Nanobody substitutions against a protein adenylyltransferase

The surface that the nanobody covered on its target, a protein adenylyltransferase, combined a valine-rich strand near the C terminus, neighboring hydrophobic side chains, and charged residues from nearby helices and loops. All structures and binding changes described here were computed, and none was measured experimentally.

Target sequence: MNPLIVSREKKIEEFCKKWNVRELLVFGSALRADFRPESDIDIIVDFKPGSVHTLLHLAKMEEELERVFGRRIDLITRKAIEQSRNHIRKKTILSTMVPVYVA

Starting nanobody: QVQLVETGGGLVQPGGSLRLSCTASGFETYDAFMYWVRQAPGKGLEWLSGISPRGSSLSYARSVKGRFTISRDNAKNTLYLQMNSLQPDDTAVYFCVKFEIDEERGHIHFYWGQGTQVTVSS

The two are predicted to dock like this:
Amino acid sequence: MNPLIVSREKKIEEFCKKWNVRELLVFGSALRADFRPESDIDIIVDFKPGSVHTLLHLAKMEEELERVFGRRIDLITRKAIEQSRNHIRKKTILSTMVPVYVA
Amino acid sequence: QVQLVETGGGLVQPGGSLRLSCTASGFETYDAFMYWVRQAPGKGLEWLSGISPRGSSLSYARSVKGRFTISRDNAKNTLYLQMNSLQPDDTAVYFCVKFEIDEERGHIHFYWGQGTQVTVSS
């Protein structure tokens, strides 16, 4: 870490503080042992209580995370997953997602 | 280079206990999320438990909550999984996994250990 002024872990922390994020979680192909470097990363954001974010805010967050992670990010809120009517997908995601940041 | 080595697997009777260890070496940093993952014969990967860099936040899959306990000793760069009340369907290879951001490319990376076999049978 000596060549870097700001570590990637610090950038994730700064992002989460900026956007009032309680947890960032990863799901999908990133969790497979055969995950390919060119694959998109599926990220779930779980906001602190009382936070309100517009679709424009979510688009900005996705762009910022892409700069931190160096690849395309598919960002979805935990609320959107919990409200999904696709019960099989919802169950799979909620039971397999793993945290990569907790406030 | 970087290495994660799991130990502590073996054969145990139903209802028994085992403690798995995973020692990390060769990494630039060690303050990252770590996880236990298992793969039963003929089945996909099941992510069981995770622990935050300082150990202040823990997570568990529903299948192991209350029976398994994740912990870490950062002075020894070692991750642990205490497994109690083991049943035959806990039979699997257990992997240690470390989350890290590849500083050279700026990409996220999950580093995997070699795995340790746990067999639960009479």

Numbering ran sequentially along each chain, not by an antibody scheme. In the starting model, binder F33, Y35, S57 and F99 lay against target residues V98 to V102, and framework W47 met target L31 and V98. The binder's third complementarity-determining region (CDR3) reached target R8, F69 and R71. Each variant was built on and compared with the reference, meaning the best design up to that point.

F33→Y added a hydroxyl to a CDR1 ring that rested against target P99, V100, Y101 and V102. The variant was predicted to bind much worse. It had no reliable placement on the target, so its contacts could not be read. One possibility was that this closely surrounded site had little room for an extra polar group.

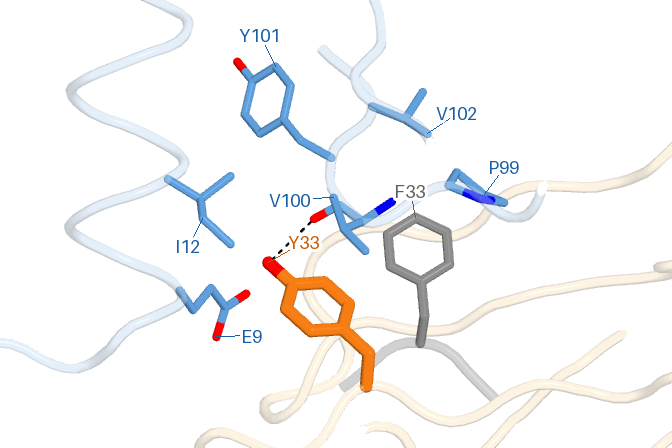
Binder F33→Y beside target P99 to V102, with the old side chain in gray, the new one in orange and target residues in blue. Each close-up shows one of several predicted models, with close polar atoms joined by dashes; the discussion ignores those that don't recur across predictions.

F99→W enlarged a CDR3 ring that lay against target V100. This substitution was predicted to weaken binding greatly. No dependable complex emerged, and the fused rings of tryptophan may have been too large for the space that phenylalanine occupied.

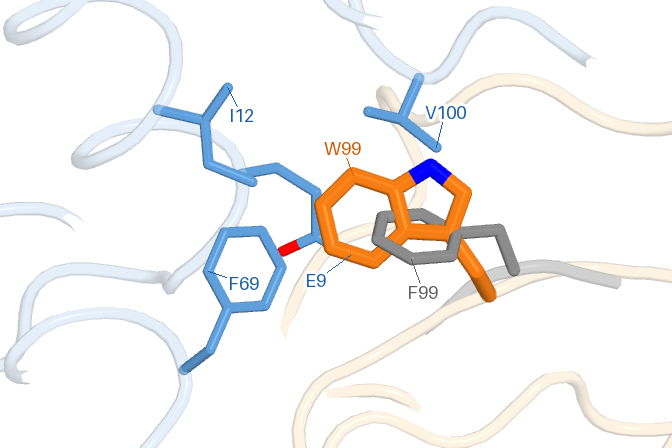
Binder F99→W with target E9, I12, F69 and V100.

In CDR2, S59→Y replaced a serine that only grazed target P99. The resulting nanobody was predicted to bind worse, and its position on the target was uncertain. A larger side chain can sometimes turn a marginal contact into useful packing, but there was no evidence of that here.

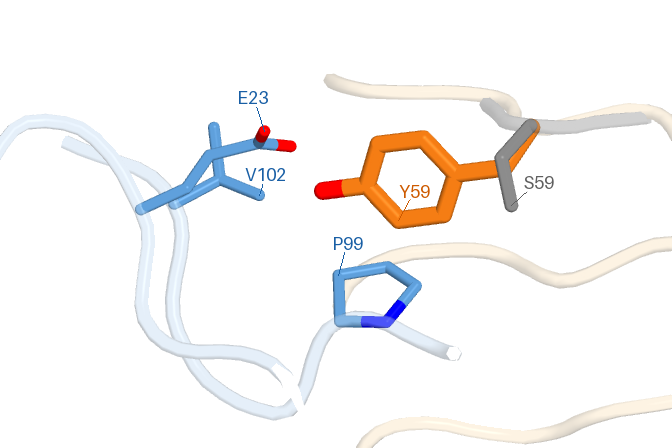
Binder S59→Y laid onto the reference pose, near target E23, P99 and V102.

H107→Y exchanged the CDR3 histidine lying against target R71 for a larger aromatic residue. Predicted binding was much weaker, with no trustworthy bound arrangement. Although tyrosine can stack on arginine, its bulk may have been hard to accommodate at this point in the loop.

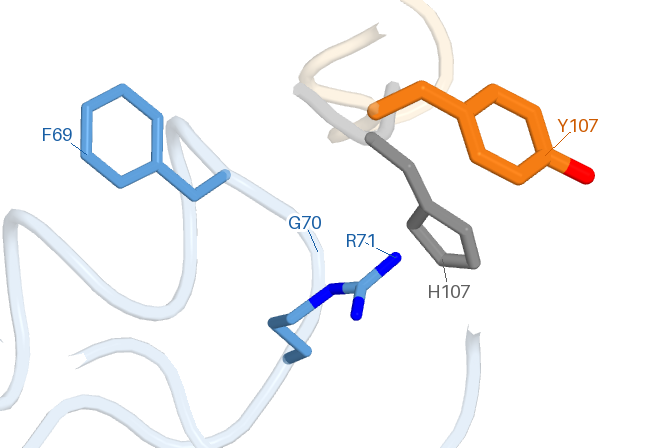
Binder H107→Y laid onto the reference pose, with target F69, G70 and R71.

Y35→F removed the hydroxyl from a CDR1 tyrosine that touched target V98 and hydrogen-bonded to the backbone of target P99. This variant was predicted to bind far worse, leaving the starting design as the reference. Its pose was unresolved, but since phenylalanine retained the ring, loss of the hydrogen bond was the likely cause.

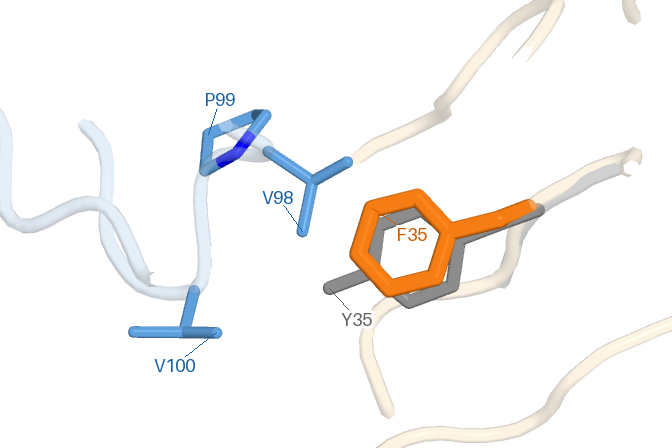
Binder Y35→F laid onto the reference pose, beside target V98, P99 and V100.

T29→R placed a long, positive side chain at a CDR1 position with no consistent target contact. The substitution was predicted to strengthen binding greatly and was carried forward in a new reference. R29 formed a salt bridge with target E9, an acid that had lain close to binder D31 and E103 in the starting model. Arginine probably helped by supplying a countercharge in this acidic neighborhood. Elsewhere, binder E103 gained a hydrogen bond to the backbone of target R8, while binder H107 gained contact with target P37 and a hydrogen bond to target R71. Binder I101 and W112 lost their contacts with target I12 and A33, respectively.

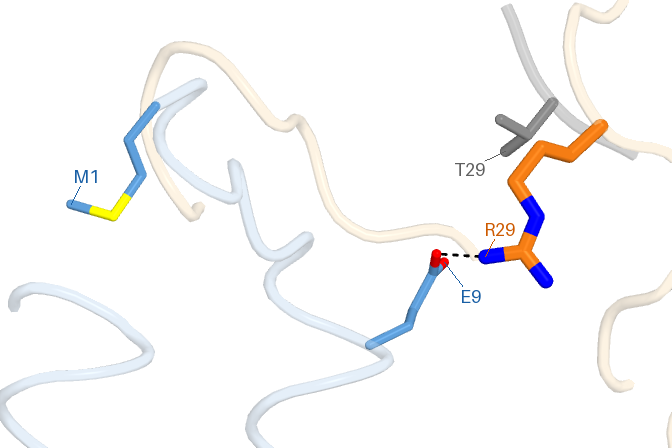
Binder T29→R with target M1 and E9.

G106→Y put a ring on a CDR3 glycine that, in the new reference, lightly brushed target R8, F69 and R71. The variant was predicted to bind much worse and could not be placed reliably. Tyrosine may have crowded the loop or restricted a backbone shape available to glycine.

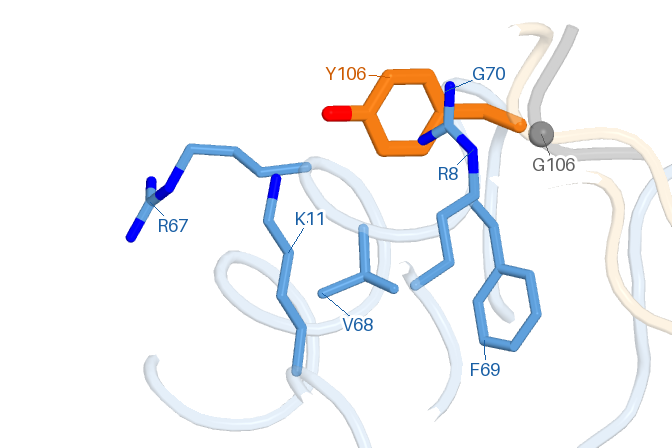
Binder G106→Y laid onto the reference pose, near target R8, K11 and R67 to G70.

D102→E lengthened a CDR3 acid that made only glancing contact with target R8. Predicted binding was essentially unchanged, and the reference kept aspartate. E102 hydrogen-bonded to target R8 through its own backbone, an interaction that does not require a longer side chain, which may explain the indifference.

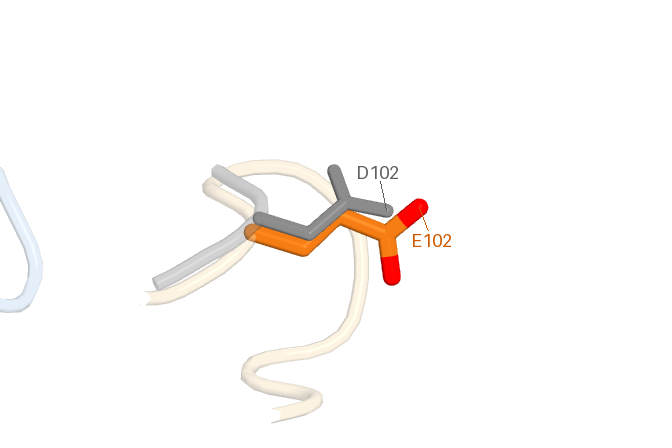
Binder D102→E, with no target residue close enough to be drawn.

E103→R reversed the charge of a CDR3 residue that lay against target S7 and R8, hydrogen-bonded to the R8 backbone, and sat near the like-charged target E9. The reversal was predicted to weaken binding sharply. R103 found no lasting contact and the pose shifted. Binder H107 lost its contact with target P37 and its hydrogen bond to target R71, and binder I108 left target F35. The glutamate's contacts apparently outweighed any repulsion from E9.

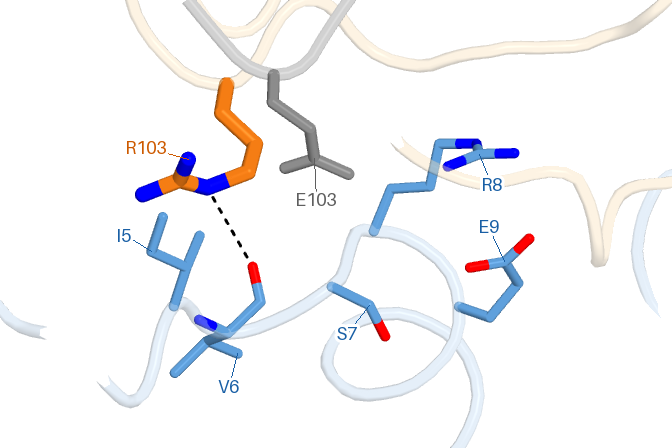
Binder E103→R beside target I5 to E9.

H107→G removed a side chain that touched target P37 and R71 and hydrogen-bonded to the latter. This variant was predicted to bind better and became the reference, now carrying T29→R + H107→G. G107 made a backbone-to-backbone hydrogen bond with target F69, and binder framework residue L45 gained contact with target A33. Glycine's small size and flexibility plausibly let the main chain approach the target, a reading consistent with the poor result for tyrosine here.

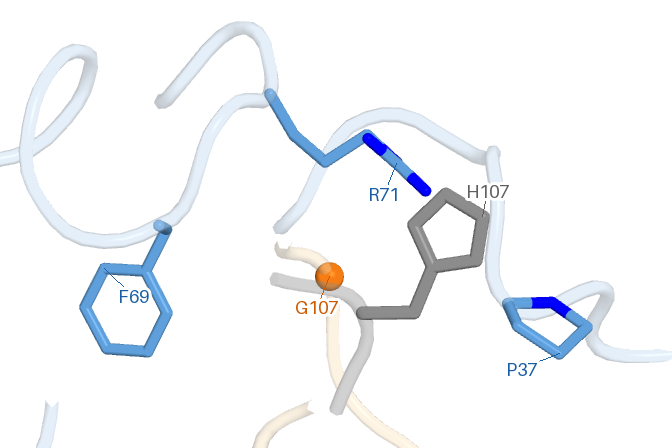
Binder H107→G with target P37, F69 and R71.

E103→S substituted a short, neutral side chain for the glutamate near target E9. In this reference, E103 touched target S7 and R8 and hydrogen-bonded to R8 through both its side chain and its backbone. The serine variant was predicted to bind far worse. S103 scarcely reached target R8, although binder R29 gained packing against target E9. Removing the like charge seemed a poor trade for the glutamate's reach and hydrogen bonds.

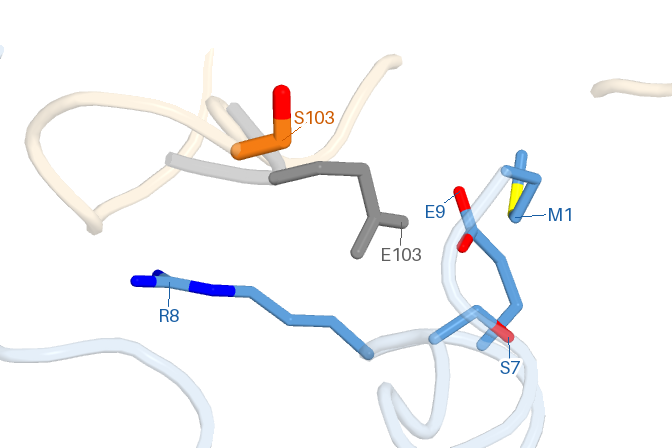
Binder E103→S with target M1, S7, R8 and E9.

E103→R was then made in the G107 background, replacing the same glutamate against target S7 and R8. It was again predicted to weaken binding greatly, and R103 only skimmed target R8. Length alone therefore seemed insufficient: unlike a carboxylate, arginine's side chain cannot accept a hydrogen bond from a backbone amide.

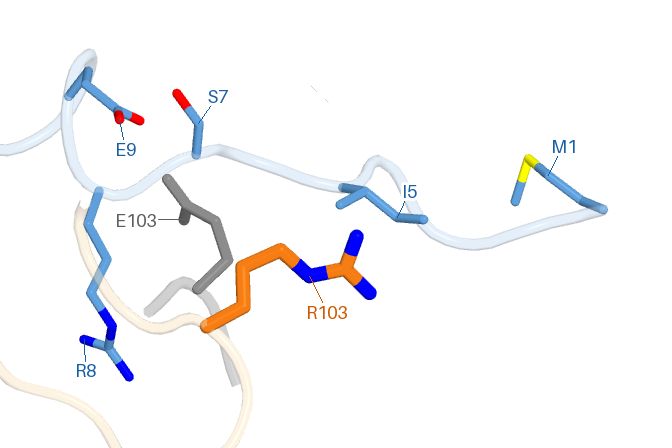
Binder E103→R with target M1, I5, S7, R8 and E9.

R105→Y changed a CDR3 residue whose backbone hydrogen-bonded to target R71. The variant was predicted to bind worse. Y105 lacked that bond and had only faint contact with target R8 and R71. Because the lost bond came from the main chain, the substitution probably acted indirectly, by changing how the loop lay.

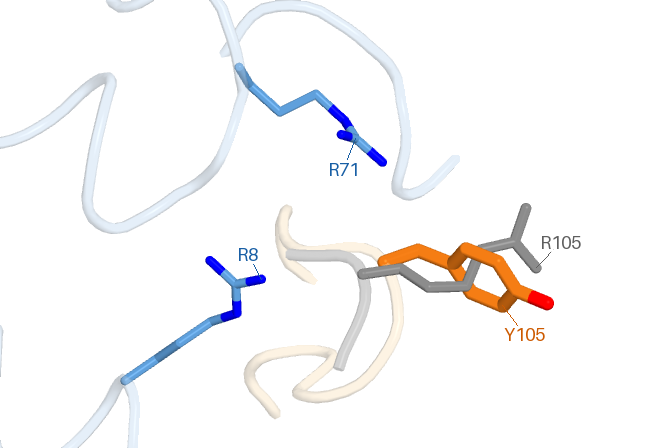
Binder R105→Y with target R8 and R71.

G106→Y was tested next to G107, at a glycine still only just in contact with target R8, F69 and R71. The substitution was predicted to weaken binding. This time a pose was obtained, with Y106 against target P37, but the backbone of binder E103 lost its hydrogen bond to target R8. The ring seemed to gain its contact at the expense of the loop's fit elsewhere.

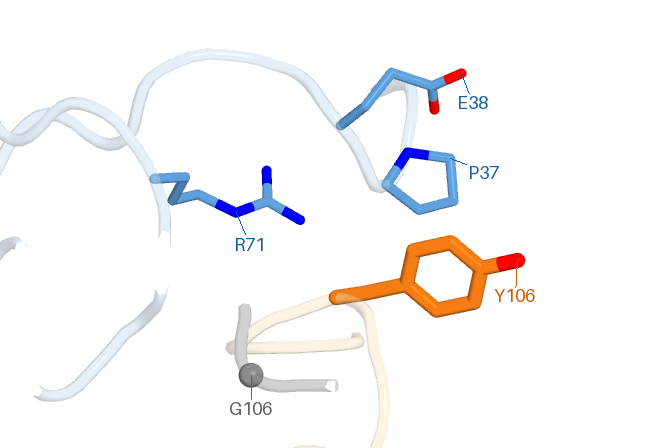
Binder G106→Y near target P37, E38 and R71, with the reference binder laid onto the variant's pose.

Y35→M put a flexible, nonpolar chain in place of the tyrosine that met target V98 and bonded to the backbone of target P99. Binding was predicted to be much weaker, and no convincing pose was found. Together with the phenylalanine result, this suggested that hydrophobicity could not stand in for the tyrosine hydroxyl.

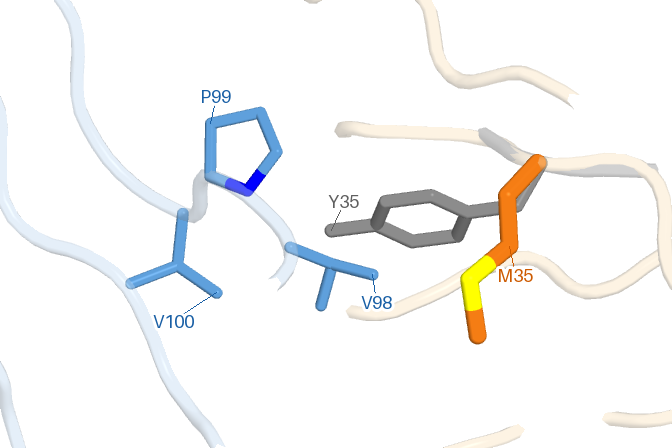
Binder Y35→M laid onto the reference pose, beside target V98, P99 and V100.

F110→Y added a hydroxyl to a CDR3 ring that, in this reference, rested on target A30. The variant was predicted to bind far worse. Its placement was too uncertain to reveal a cause, though burying a hydroxyl without a partner in this largely nonpolar region could have been costly.

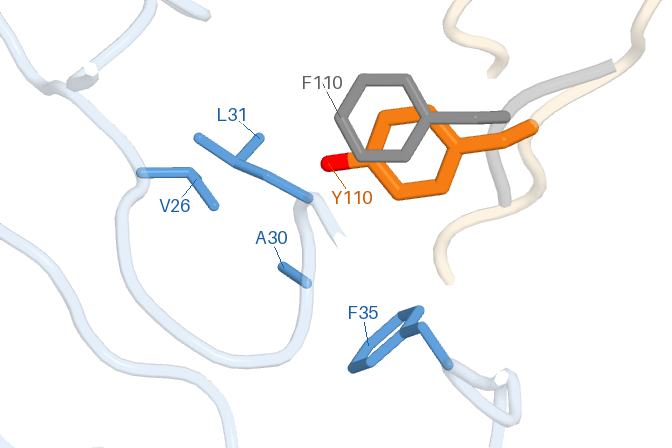
Binder F110→Y laid onto the reference pose, with target V26, A30, L31 and F35.

R29→Y replaced the arginine paired with target E9 by an uncharged aromatic residue. This was predicted to weaken binding severely, and it left no well-defined complex. Neither tyrosine nor the original threonine can form a salt bridge, which supported positive charge as the useful property here.

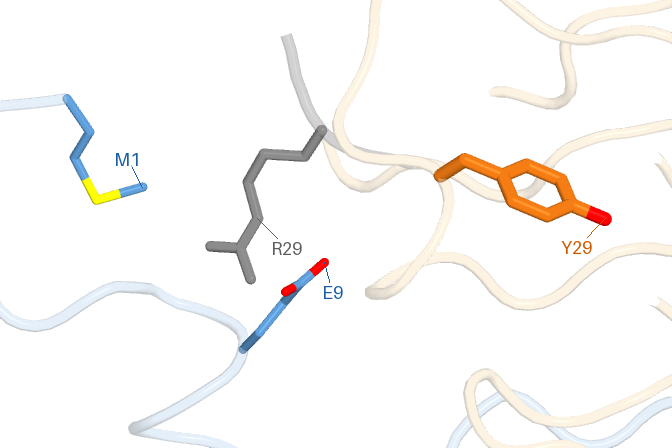
Binder R29→Y laid onto the reference pose, near target M1 and E9.

S57→M lengthened a small CDR2 residue that sat against target V102. The methionine variant was predicted to bind much worse. M57 kept that contact and also reached target E23, so the contacts did not readily explain the loss. A nonpolar chain beside a carboxylate may have been a poor match.

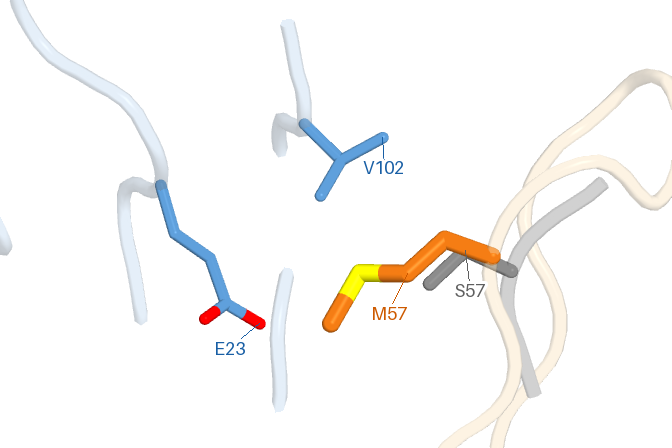
Binder S57→M with target E23 and V102.

F33→Y was repeated in the reference carrying R29 and G107, where the ring still lay along target P99 to V102. Once more it was predicted to bind far worse. Y33 kept target V100 and Y101 and hydrogen-bonded to the V102 backbone, but no longer packed against P99 or V102. Accommodating the hydroxyl probably cost more in ring packing than the new bond returned.

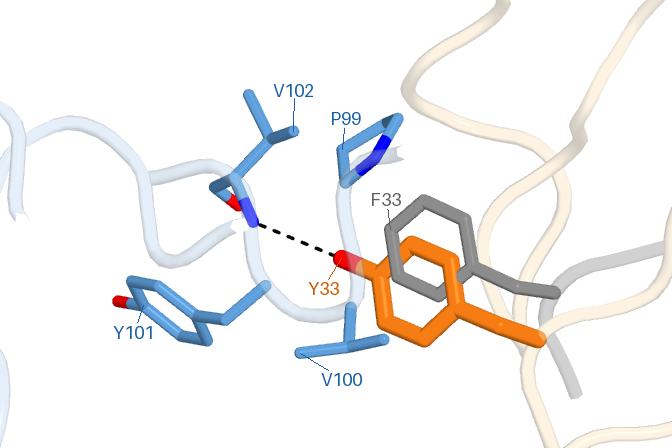
Binder F33→Y with target P99, V100, Y101 and V102.

The best design overall was T29→R + H107→G. It was predicted to bind far better than the starting nanobody, and its modelled interface was of moderate confidence.

Final nanobody: QVQLVETGGGLVQPGGSLRLSCTASGFERYDAFMYWVRQAPGKGLEWLSGISPRGSSLSYARSVKGRFTISRDNAKNTLYLQMNSLQPDDTAVYFCVKFEIDEERGGIHFYWGQGTQVTVSS

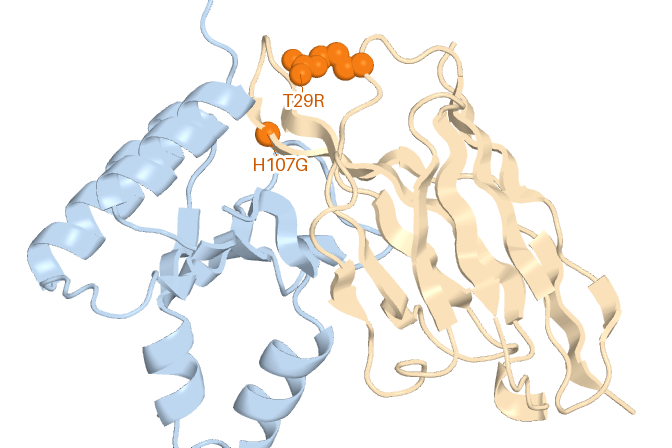
The final complex, with the target in pale blue, the binder in pale orange and the changed binder residues R29 and G107 as orange spheres.

Taken together, the predictions favored a binder with a positive side chain at position 29 to pair with target E9, and glycine at 107 to bring its backbone against target F69. Along the target's V98 to V102 strand, they favored phenylalanine at binder positions 33 and 99, a hydrogen-bonding tyrosine at 35, and small serines at 57 and 59. In the rest of CDR3, they favored glutamate at 103 against target S7 and R8, arginine at 105, glycine at 106 and phenylalanine at 110, while position 102 accepted either acid. Binder W47 and I108 also supplied hydrophobic contacts but were never varied. The predictions argued against adding hydroxyls or bulk to the contacting phenylalanines, placing tyrosine at positions 105 to 107, and replacing binder E103 merely because a like charge lay nearby.